# Changes to an antibody Fv designed against acylphosphatase

Target, acylphosphatase: MKTRLHAYISGRVQGVAFRFFAQHEARVLGLTGWVSNLYDGRVEVVAEGEREQLEQFLAELKKGPRLARVEKVEITWEEFRDEFLEFSVEYSGY

Starting Fv, with heavy (HC) and light (LC) chains each numbered sequentially: VH: QVQLVQSGAEVKKPGSSVKVSCKASGYTFTDYGISWVRQAPGQGLEYLGYIFAEYGFINYNDKFKGRVTITADKSTSTAYMELSSLRSEDTAVYYCARSNPDDLDSALAVWGQGTMVTVSS VL: DVVMTQSPLSLPVTLGQPASISCRSSQSLLRSLGNDYLYWFQQRPGQSPRRLIYKASDRDSGVPDRFSGSGSGTDFTLKISRVEAEDVGVYYCMQYVRDKYTFGQGTKLEIK

Computed backbone of the complex, before any changes:
Amino acid sequence: MKTRLHAYISGRVQGVAFRFFAQHEARVLGLTGWVSNLYDGRVEVVAEGEREQLEQFLAELKKGPRLARVEKVEITWEEFRDEFLEFSVEYSGY
Amino acid sequence: QVQLVQSGAEVKKPGSSVKVSCKASGYTFTDYGISWVRQAPGQGLEYLGYIFAEYGFINYNDKFKGRVTITADKSTSTAYMELSSLRSEDTAVYYCARSNPDDLDSALAVWGQGTMVTVSS
Amino acid sequence: DVVMTQSPLSLPVTLGQPASISCRSSQSLLRSLGNDYLYWFQQRPGQSPRRLIYKASDRDSGVPDRFSGSGSGTDFTLKISRVEAEDVGVYYCMQYVRDKYTFGQGTKLEIK
Repeated sequence: MKTRLHAYISGRVQGVAFRFFAQHEARVLGLTGWVSNLYDGRVEVVAEGEREQLEQFLAELKKGPRLARVEKVEITWEEFRDEFLEFSVEYSGY
Repeated sequence: QVQLVQSGAEVKKPGSSVKVSCKASGYTFTDYGISWVRQAPGQGLEYLGYIFAEYGFINYNDKFKGRVTITADKSTSTAYMELSSLRSEDTAVYYCARSNPDDLDSALAVWGQGTMVTVSS
Repeated sequence: DVVMTQSPLSLPVTLGQPASISCRSSQSLLRSLGNDYLYWFQQRPGQSPRRLIYKASDRDSGVPDRFSGSGSGTDFTLKISRVEAEDVGVYYCMQYVRDKYTFGQGTKLEIK
């Protein structure tokens, strides 16, 4: 079953290569979407794909890259929209 | 403590290639990227590209597309920059610098000593 | 592409006097979190560049407090309150947008 994961990640998550980590993990899992740094210090992720792969991706996001300290991950499951061709790092605002 | 040590000077003929190395020490190599910047004699600084080796993320300045290749060897903590089809205007000092595009506070804070590449016929 | 323009390109200064270097960007460098992604580098004769200032105004460790950065958006200034002999060299501003670093032309500071 294809779905969409929308996540907000809090902690020491910016400036620790989190966006590169997320892009790498998403591509390994065959997911599409994007990752971005938010103005408030959080990382925002939208990913689409099979539910099983999205759950594995979420588990990786909860770990984070080596220098990160993930303190909270807030998620919403949304309808699959087939909106994205790849998984990209977004640069809006940061 | 943190160091980037580059390979020695090179003299090359037009049409050939050069590969410059940049060995990192004093930190965990896979936590940061390596950027490459050059400086022609009497000229300013010009960005070439970067690599983040842990995740295989590579970006190039479009001006050099097709001629520059940036790689890394995680086991030796070494980044490489290869410039092909050399021309006399490629004569420059080539620098590596530690970077992490995701962490703008660390941008180009640590530099290698530079490698002089001379292209002459 | 972002264009970085420095002024002046040549700056002769008397020892002990202040120096000021201007840097303008073709686009605003003010980003999320309220930071300007503008950097200043010093290159002494025969040496690698050394970063002095990041985020427009934050001094790197070991940089003397006679160096200060200011400005926001498109207009930035590096000031040296009292020039010393070791300050001779070329000063570059730099910005980072979309995985590309763009440098100003450089300002050559000399003791007259």

All structures and binding effects described here were computed, not measured.

## Trial 1: HC P101D

HC P101, in CDR-H3, rested against target F20. The predicted affinity conferred by P101D exceeded that of the starting design. The aspartate kept the F20 contact and added a salt bridge to target R19, which probably explains the gain. This variant became the working design.

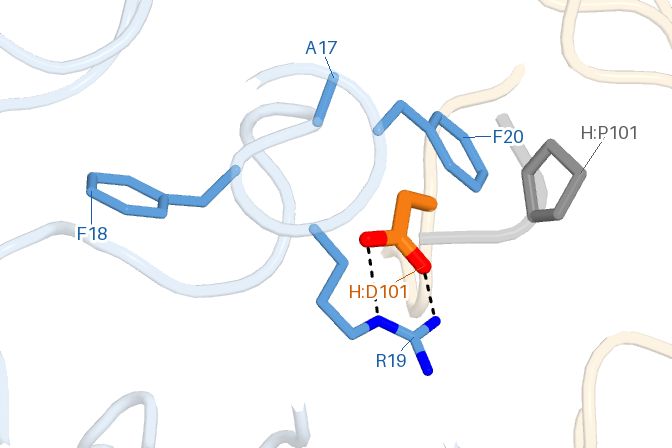
HC P101D, with the old side chain in gray, the new one in orange, and target A17, F18, R19 and F20 in blue. These views use one predicted model apiece and draw its polar contacts as dashes; a bond that most other predictions lack is treated as absent in the text.

## Trial 2: HC Y55V

HC Y55, in CDR-H2, lay against target F20, F21 and H24. On this prediction, Y55V made binding far weaker, and it was dropped. The variant could not be placed reliably on the target. Valine was probably too small to cover this aromatic patch.

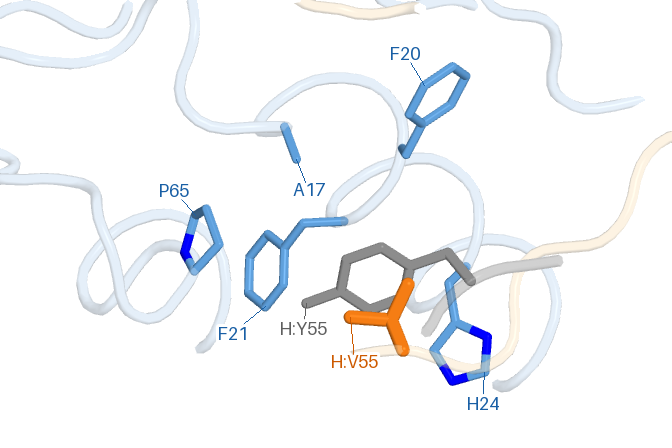
HC Y55V beside target F20, F21 and H24.

## Trial 3: HC F52V

HC F52, also in CDR-H2, contacted target A17 and F20. Introducing F52V greatly decreased predicted affinity, so phenylalanine stayed. No dependable model of the complex emerged. Valine is hydrophobic too, which suggests that the ring's size and shape mattered.

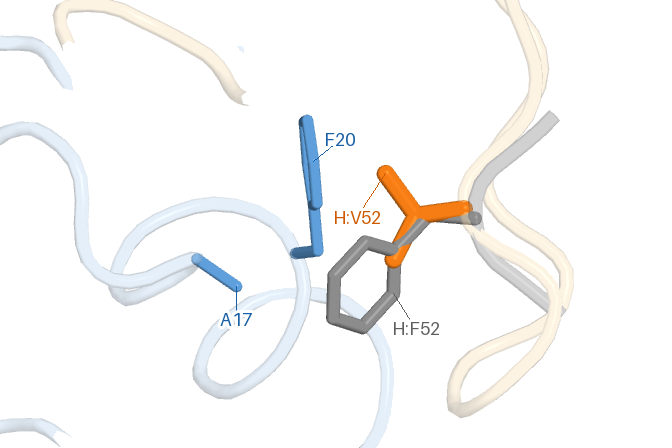
HC F52V beside target A17 and F20.

## Trial 4: HC D31S

HC D31, in CDR-H1, touched target R66 and L67 and formed a salt bridge with the arginine. With D31S, modelled binding got much worse, and the change was discarded. The binder's position was uncertain, but a neutral serine cannot form the salt bridge, a likely cause of the loss.

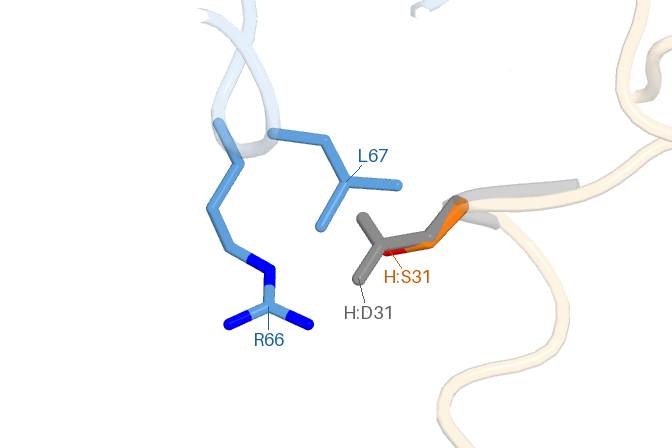
HC D31S laid onto the earlier design's pose, with target R66 and L67.

## Trial 5: HC D31I

The same aspartate, next to target R66 and L67, was changed to isoleucine. The predicted affinity conferred by D31I trailed far behind that of the working design, which stood. No trustworthy pose was found. A nonpolar side chain near L67 apparently could not replace the charge pair.

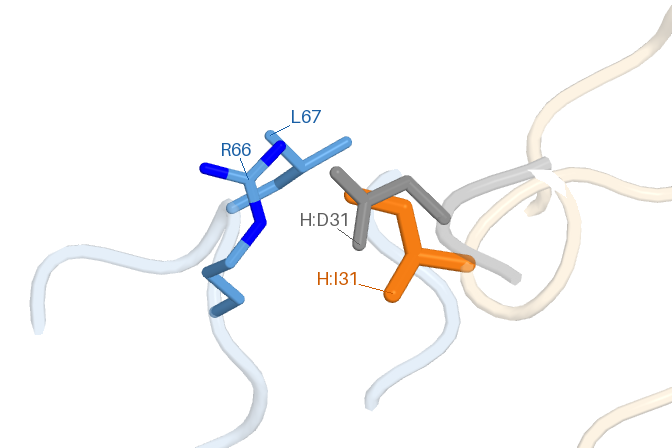
HC D31I superimposed on the earlier design's pose, with target R66 and L67.

## Trial 6: HC Y55R

Arginine replaced HC Y55 against target F20, F21 and H24. On this prediction, Y55R made binding much weaker, and it was set aside. The modelled complex was too uncertain to give contacts. Arginine is long, but a flexible, charged chain probably suits these rings less well than another ring does.

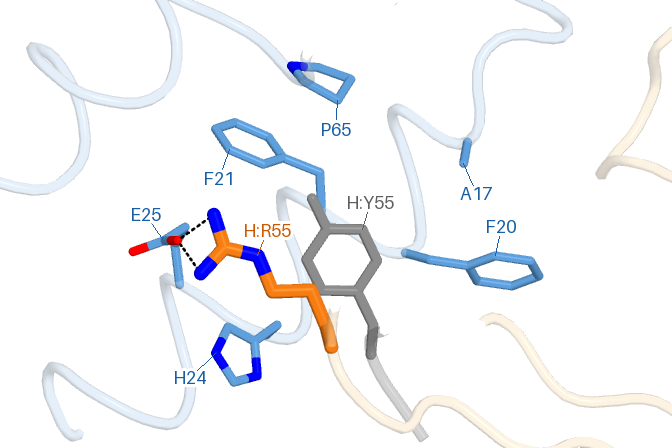
HC Y55R near target F20, F21, H24 and E25.

## Trial 7: HC D31L

Leucine replaced HC D31, the neighbor of target R66 and L67. Introducing D31L decreased predicted affinity, and it was not kept. The binder shifted, leaving leucine against target V16 and L67, while HC D102 lost its hydrogen bond to target N37. The nonpolar contacts may have partly offset the missing salt bridge.

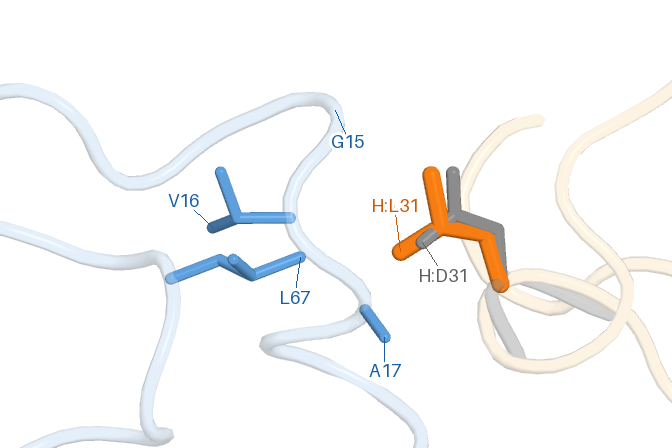
HC D31L, with the old binder laid onto the new pose near target G15, V16, A17 and L67.

## Trial 8: LC R98Q

LC R98, in CDR-L3, only grazed target Y91 and S92. With R98Q, predicted binding got better, and the change joined the working design.

Glutamine settled against Y91. Elsewhere, HC Y55 gained contact with target P65 and HC F57 with target V89, although LC S32 lost a hydrogen bond to the backbone of target Y39. The shorter, neutral side chain may have let the Fv seat more snugly.

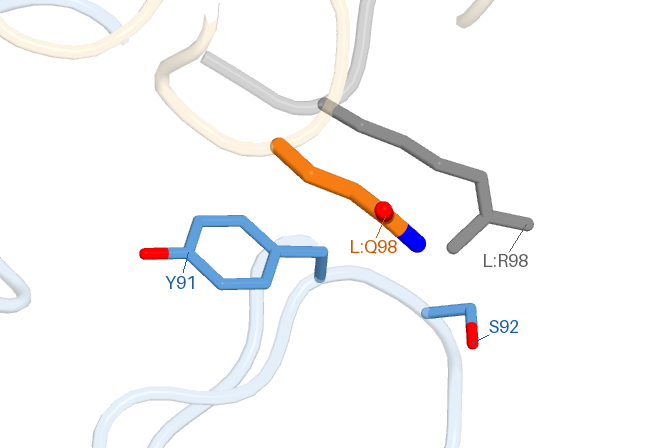
LC R98Q beside target Y91 and S92.

## Trial 9: HC D103H

HC D103, in CDR-H3, sat against target G15. The computed affinity conferred by D103H fell far short of the working design's, so aspartate remained.

Histidine made no consistent target contact. HC N100 gained a hydrogen bond to the target backbone at G15, as did HC D101 at V16 and A17. However, HC Y55 left target P65, and LC S32 lost a hydrogen bond to target Q14. The loop may have rearranged unfavorably, though the contacts do not explain so large a drop.

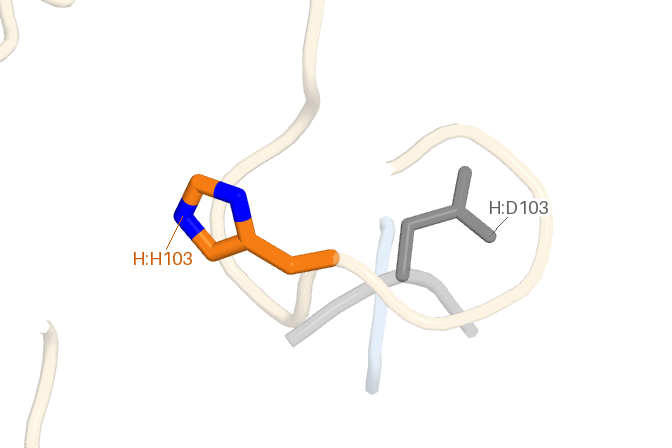
HC D103H, with the old binder laid onto the new pose and no target residue close enough to draw.

## Trial 10: LC V97F

LC V97, in CDR-L3, had no stable contact with the target. On this prediction, V97F made binding stronger, and it was carried forward. Phenylalanine had no stable contact either, but HC D31 drew against target R66, and HC D101 gained a backbone-to-backbone hydrogen bond with target G15. The effect was probably indirect, perhaps through better support of the loops.

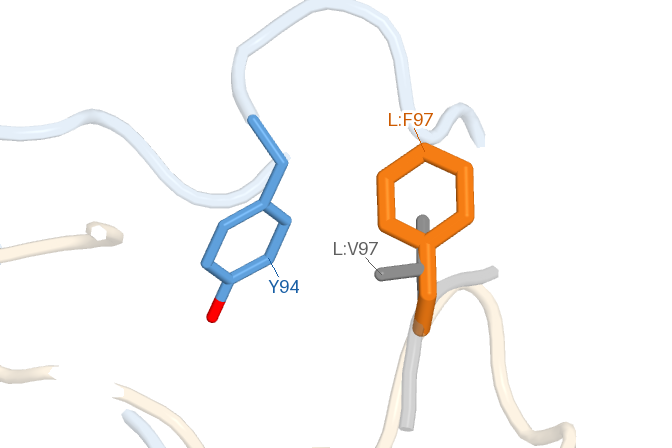
LC V97F with target Y94.

## Trial 11: HC D31W

HC D31 still paired with target R66 and touched target L67. Introducing D31W sharply decreased predicted affinity, and the working design stayed as it was. The variant had no reliable pose. Like serine, isoleucine and leucine, tryptophan removed the negative charge, the likeliest shared cause, and its bulk may have added to the cost.

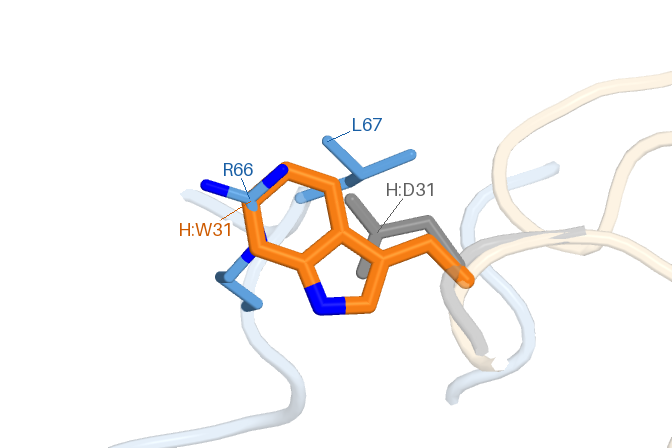
HC D31W laid onto the earlier design's pose, with target R66 and L67.

## Trial 12: HC D105E

HC D105, in CDR-H3, made no persistent target contact. With D105E, modelled binding got better, and the change was adopted. Glutamate kept the charge on a longer side chain and likewise found no regular partner on the target. HC D31 lost its close packing with target R66, as did LC S32 with target Y39. These contacts do not explain the gain.

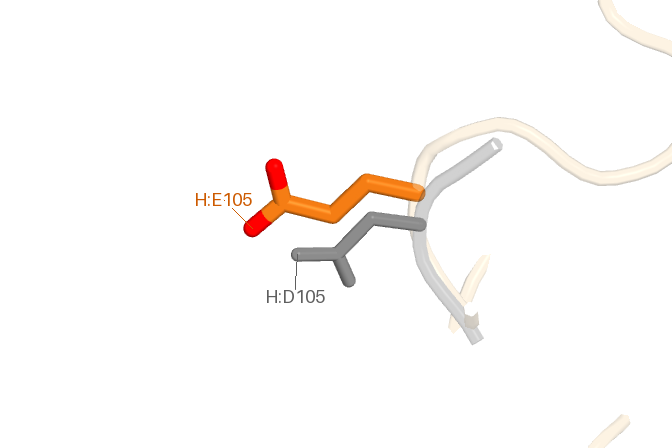
HC D105E, with no target residue near enough to draw.

## Trial 13: HC Y55T

HC Y55 now contacted target A17, F20, F21, H24 and P65. The predicted affinity conferred by Y55T trailed the working design's by a wide margin, so tyrosine stayed.

Threonine reached only F20 and H24. LC S32 regained contact with target Y39 but lost its hydrogen bond to target Q14, and HC D101 lost its backbone bond to target G15. As with valine and arginine, removing the broad ring was the probable cause.

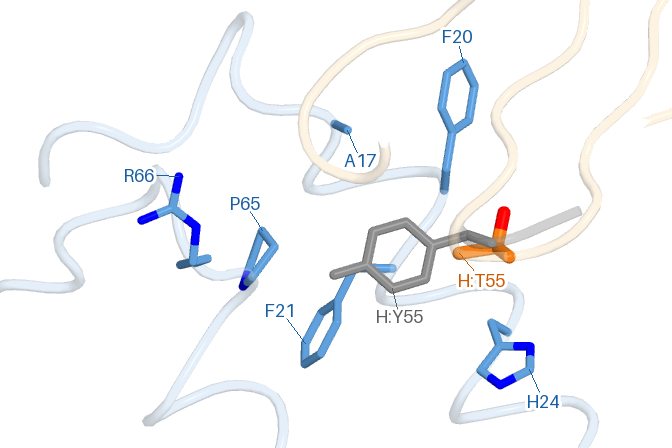
HC Y55T among target A17, F20, F21, H24 and P65.

## Trial 14: HC F52V

Valine was tried in the updated working design, where HC F52 still lay against target A17 and F20. On this prediction, F52V again made binding far weaker, and it was dropped. Valine touched only F20. HC D101 gained a hydrogen bond to the backbone of target A17, but HC D102 lost its salt bridge to target R19. The ring probably both filled space and helped keep CDR-H3 aligned on the target.

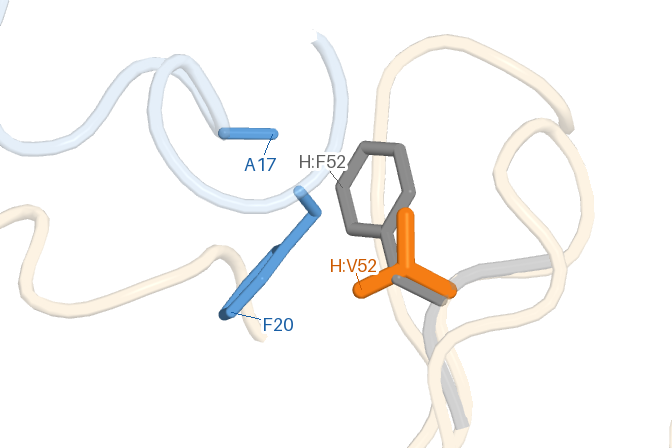
HC F52V with target A17 and F20.

## Trial 15: HC T28W

HC T28, in CDR-H1, just brushed target R66. Introducing T28W left predicted affinity about unchanged, and it was not carried forward. Tryptophan lay against R66, and LC R31 gained contact with target Y39. Extra contact at this apparently peripheral position seemed to add little.

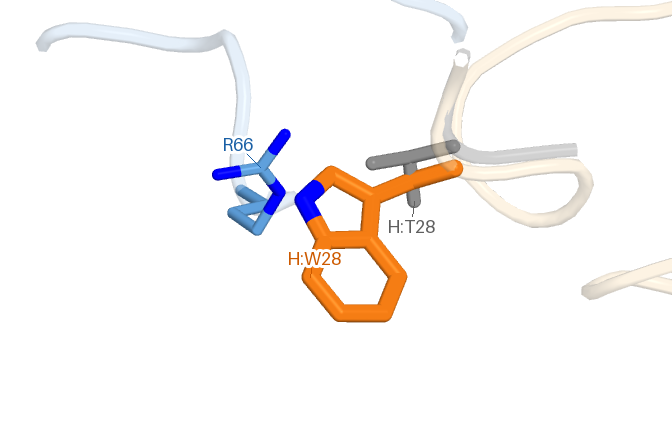
HC T28W beside target R66.

## Trial 16: HC F57Y

HC F57, in CDR-H2, touched target F20 and V89. With F57Y, predicted binding stayed roughly where it was, and phenylalanine was retained. Tyrosine kept those contacts and hydrogen-bonded to target Y91, while LC D99 lost its own bond to Y91. The exchange probably cancelled out.

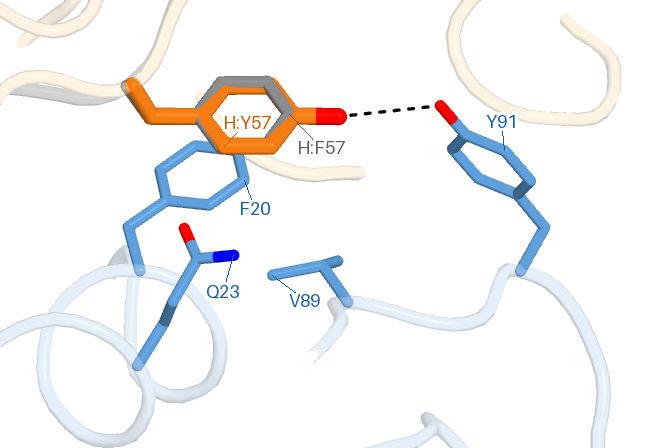
HC F57Y near target F20, Q23, V89 and Y91.

## The final design

The best design combined HC P101D, HC D105E, LC V97F and LC R98Q. It was predicted to bind far better than the starting Fv, and its interface was modelled with confidence.

Final sequence: VH: QVQLVQSGAEVKKPGSSVKVSCKASGYTFTDYGISWVRQAPGQGLEYLGYIFAEYGFINYNDKFKGRVTITADKSTSTAYMELSSLRSEDTAVYYCARSNDDDLESALAVWGQGTMVTVSS VL: DVVMTQSPLSLPVTLGQPASISCRSSQSLLRSLGNDYLYWFQQRPGQSPRRLIYKASDRDSGVPDRFSGSGSGTDFTLKISRVEAEDVGVYYCMQYFQDKYTFGQGTKLEIK

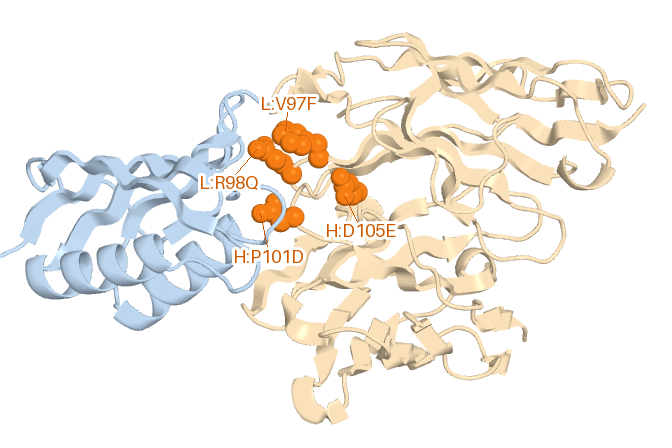
The whole final complex, with the target in pale blue, the binder in pale orange, and the changed side chains as orange spheres.

## What this target wants from a binder

The predictions favored aromatic CDR-H2 residues against the target helix bearing F20, F21 and H24. HC F52 and Y55 tolerated none of the replacements tried, whereas HC 57 accepted either phenylalanine or tyrosine.

They also favored acidic partners for the target's arginines: HC D31 for R66, and HC D101, HC D102 and LC D99 around R19. Beside target G15, HC D103 fared far better than histidine.

At LC 98, glutamine was preferred to arginine against target Y91. LC F97 and HC E105 were favored without steady target contacts, so loop positions off the interface deserve testing too.

On these predictions, the changes to avoid were removing the charge at HC 31, shrinking HC 52, and putting a small or charged residue at HC 55. Added contacts alone did not ensure a gain, particularly when they displaced existing ones.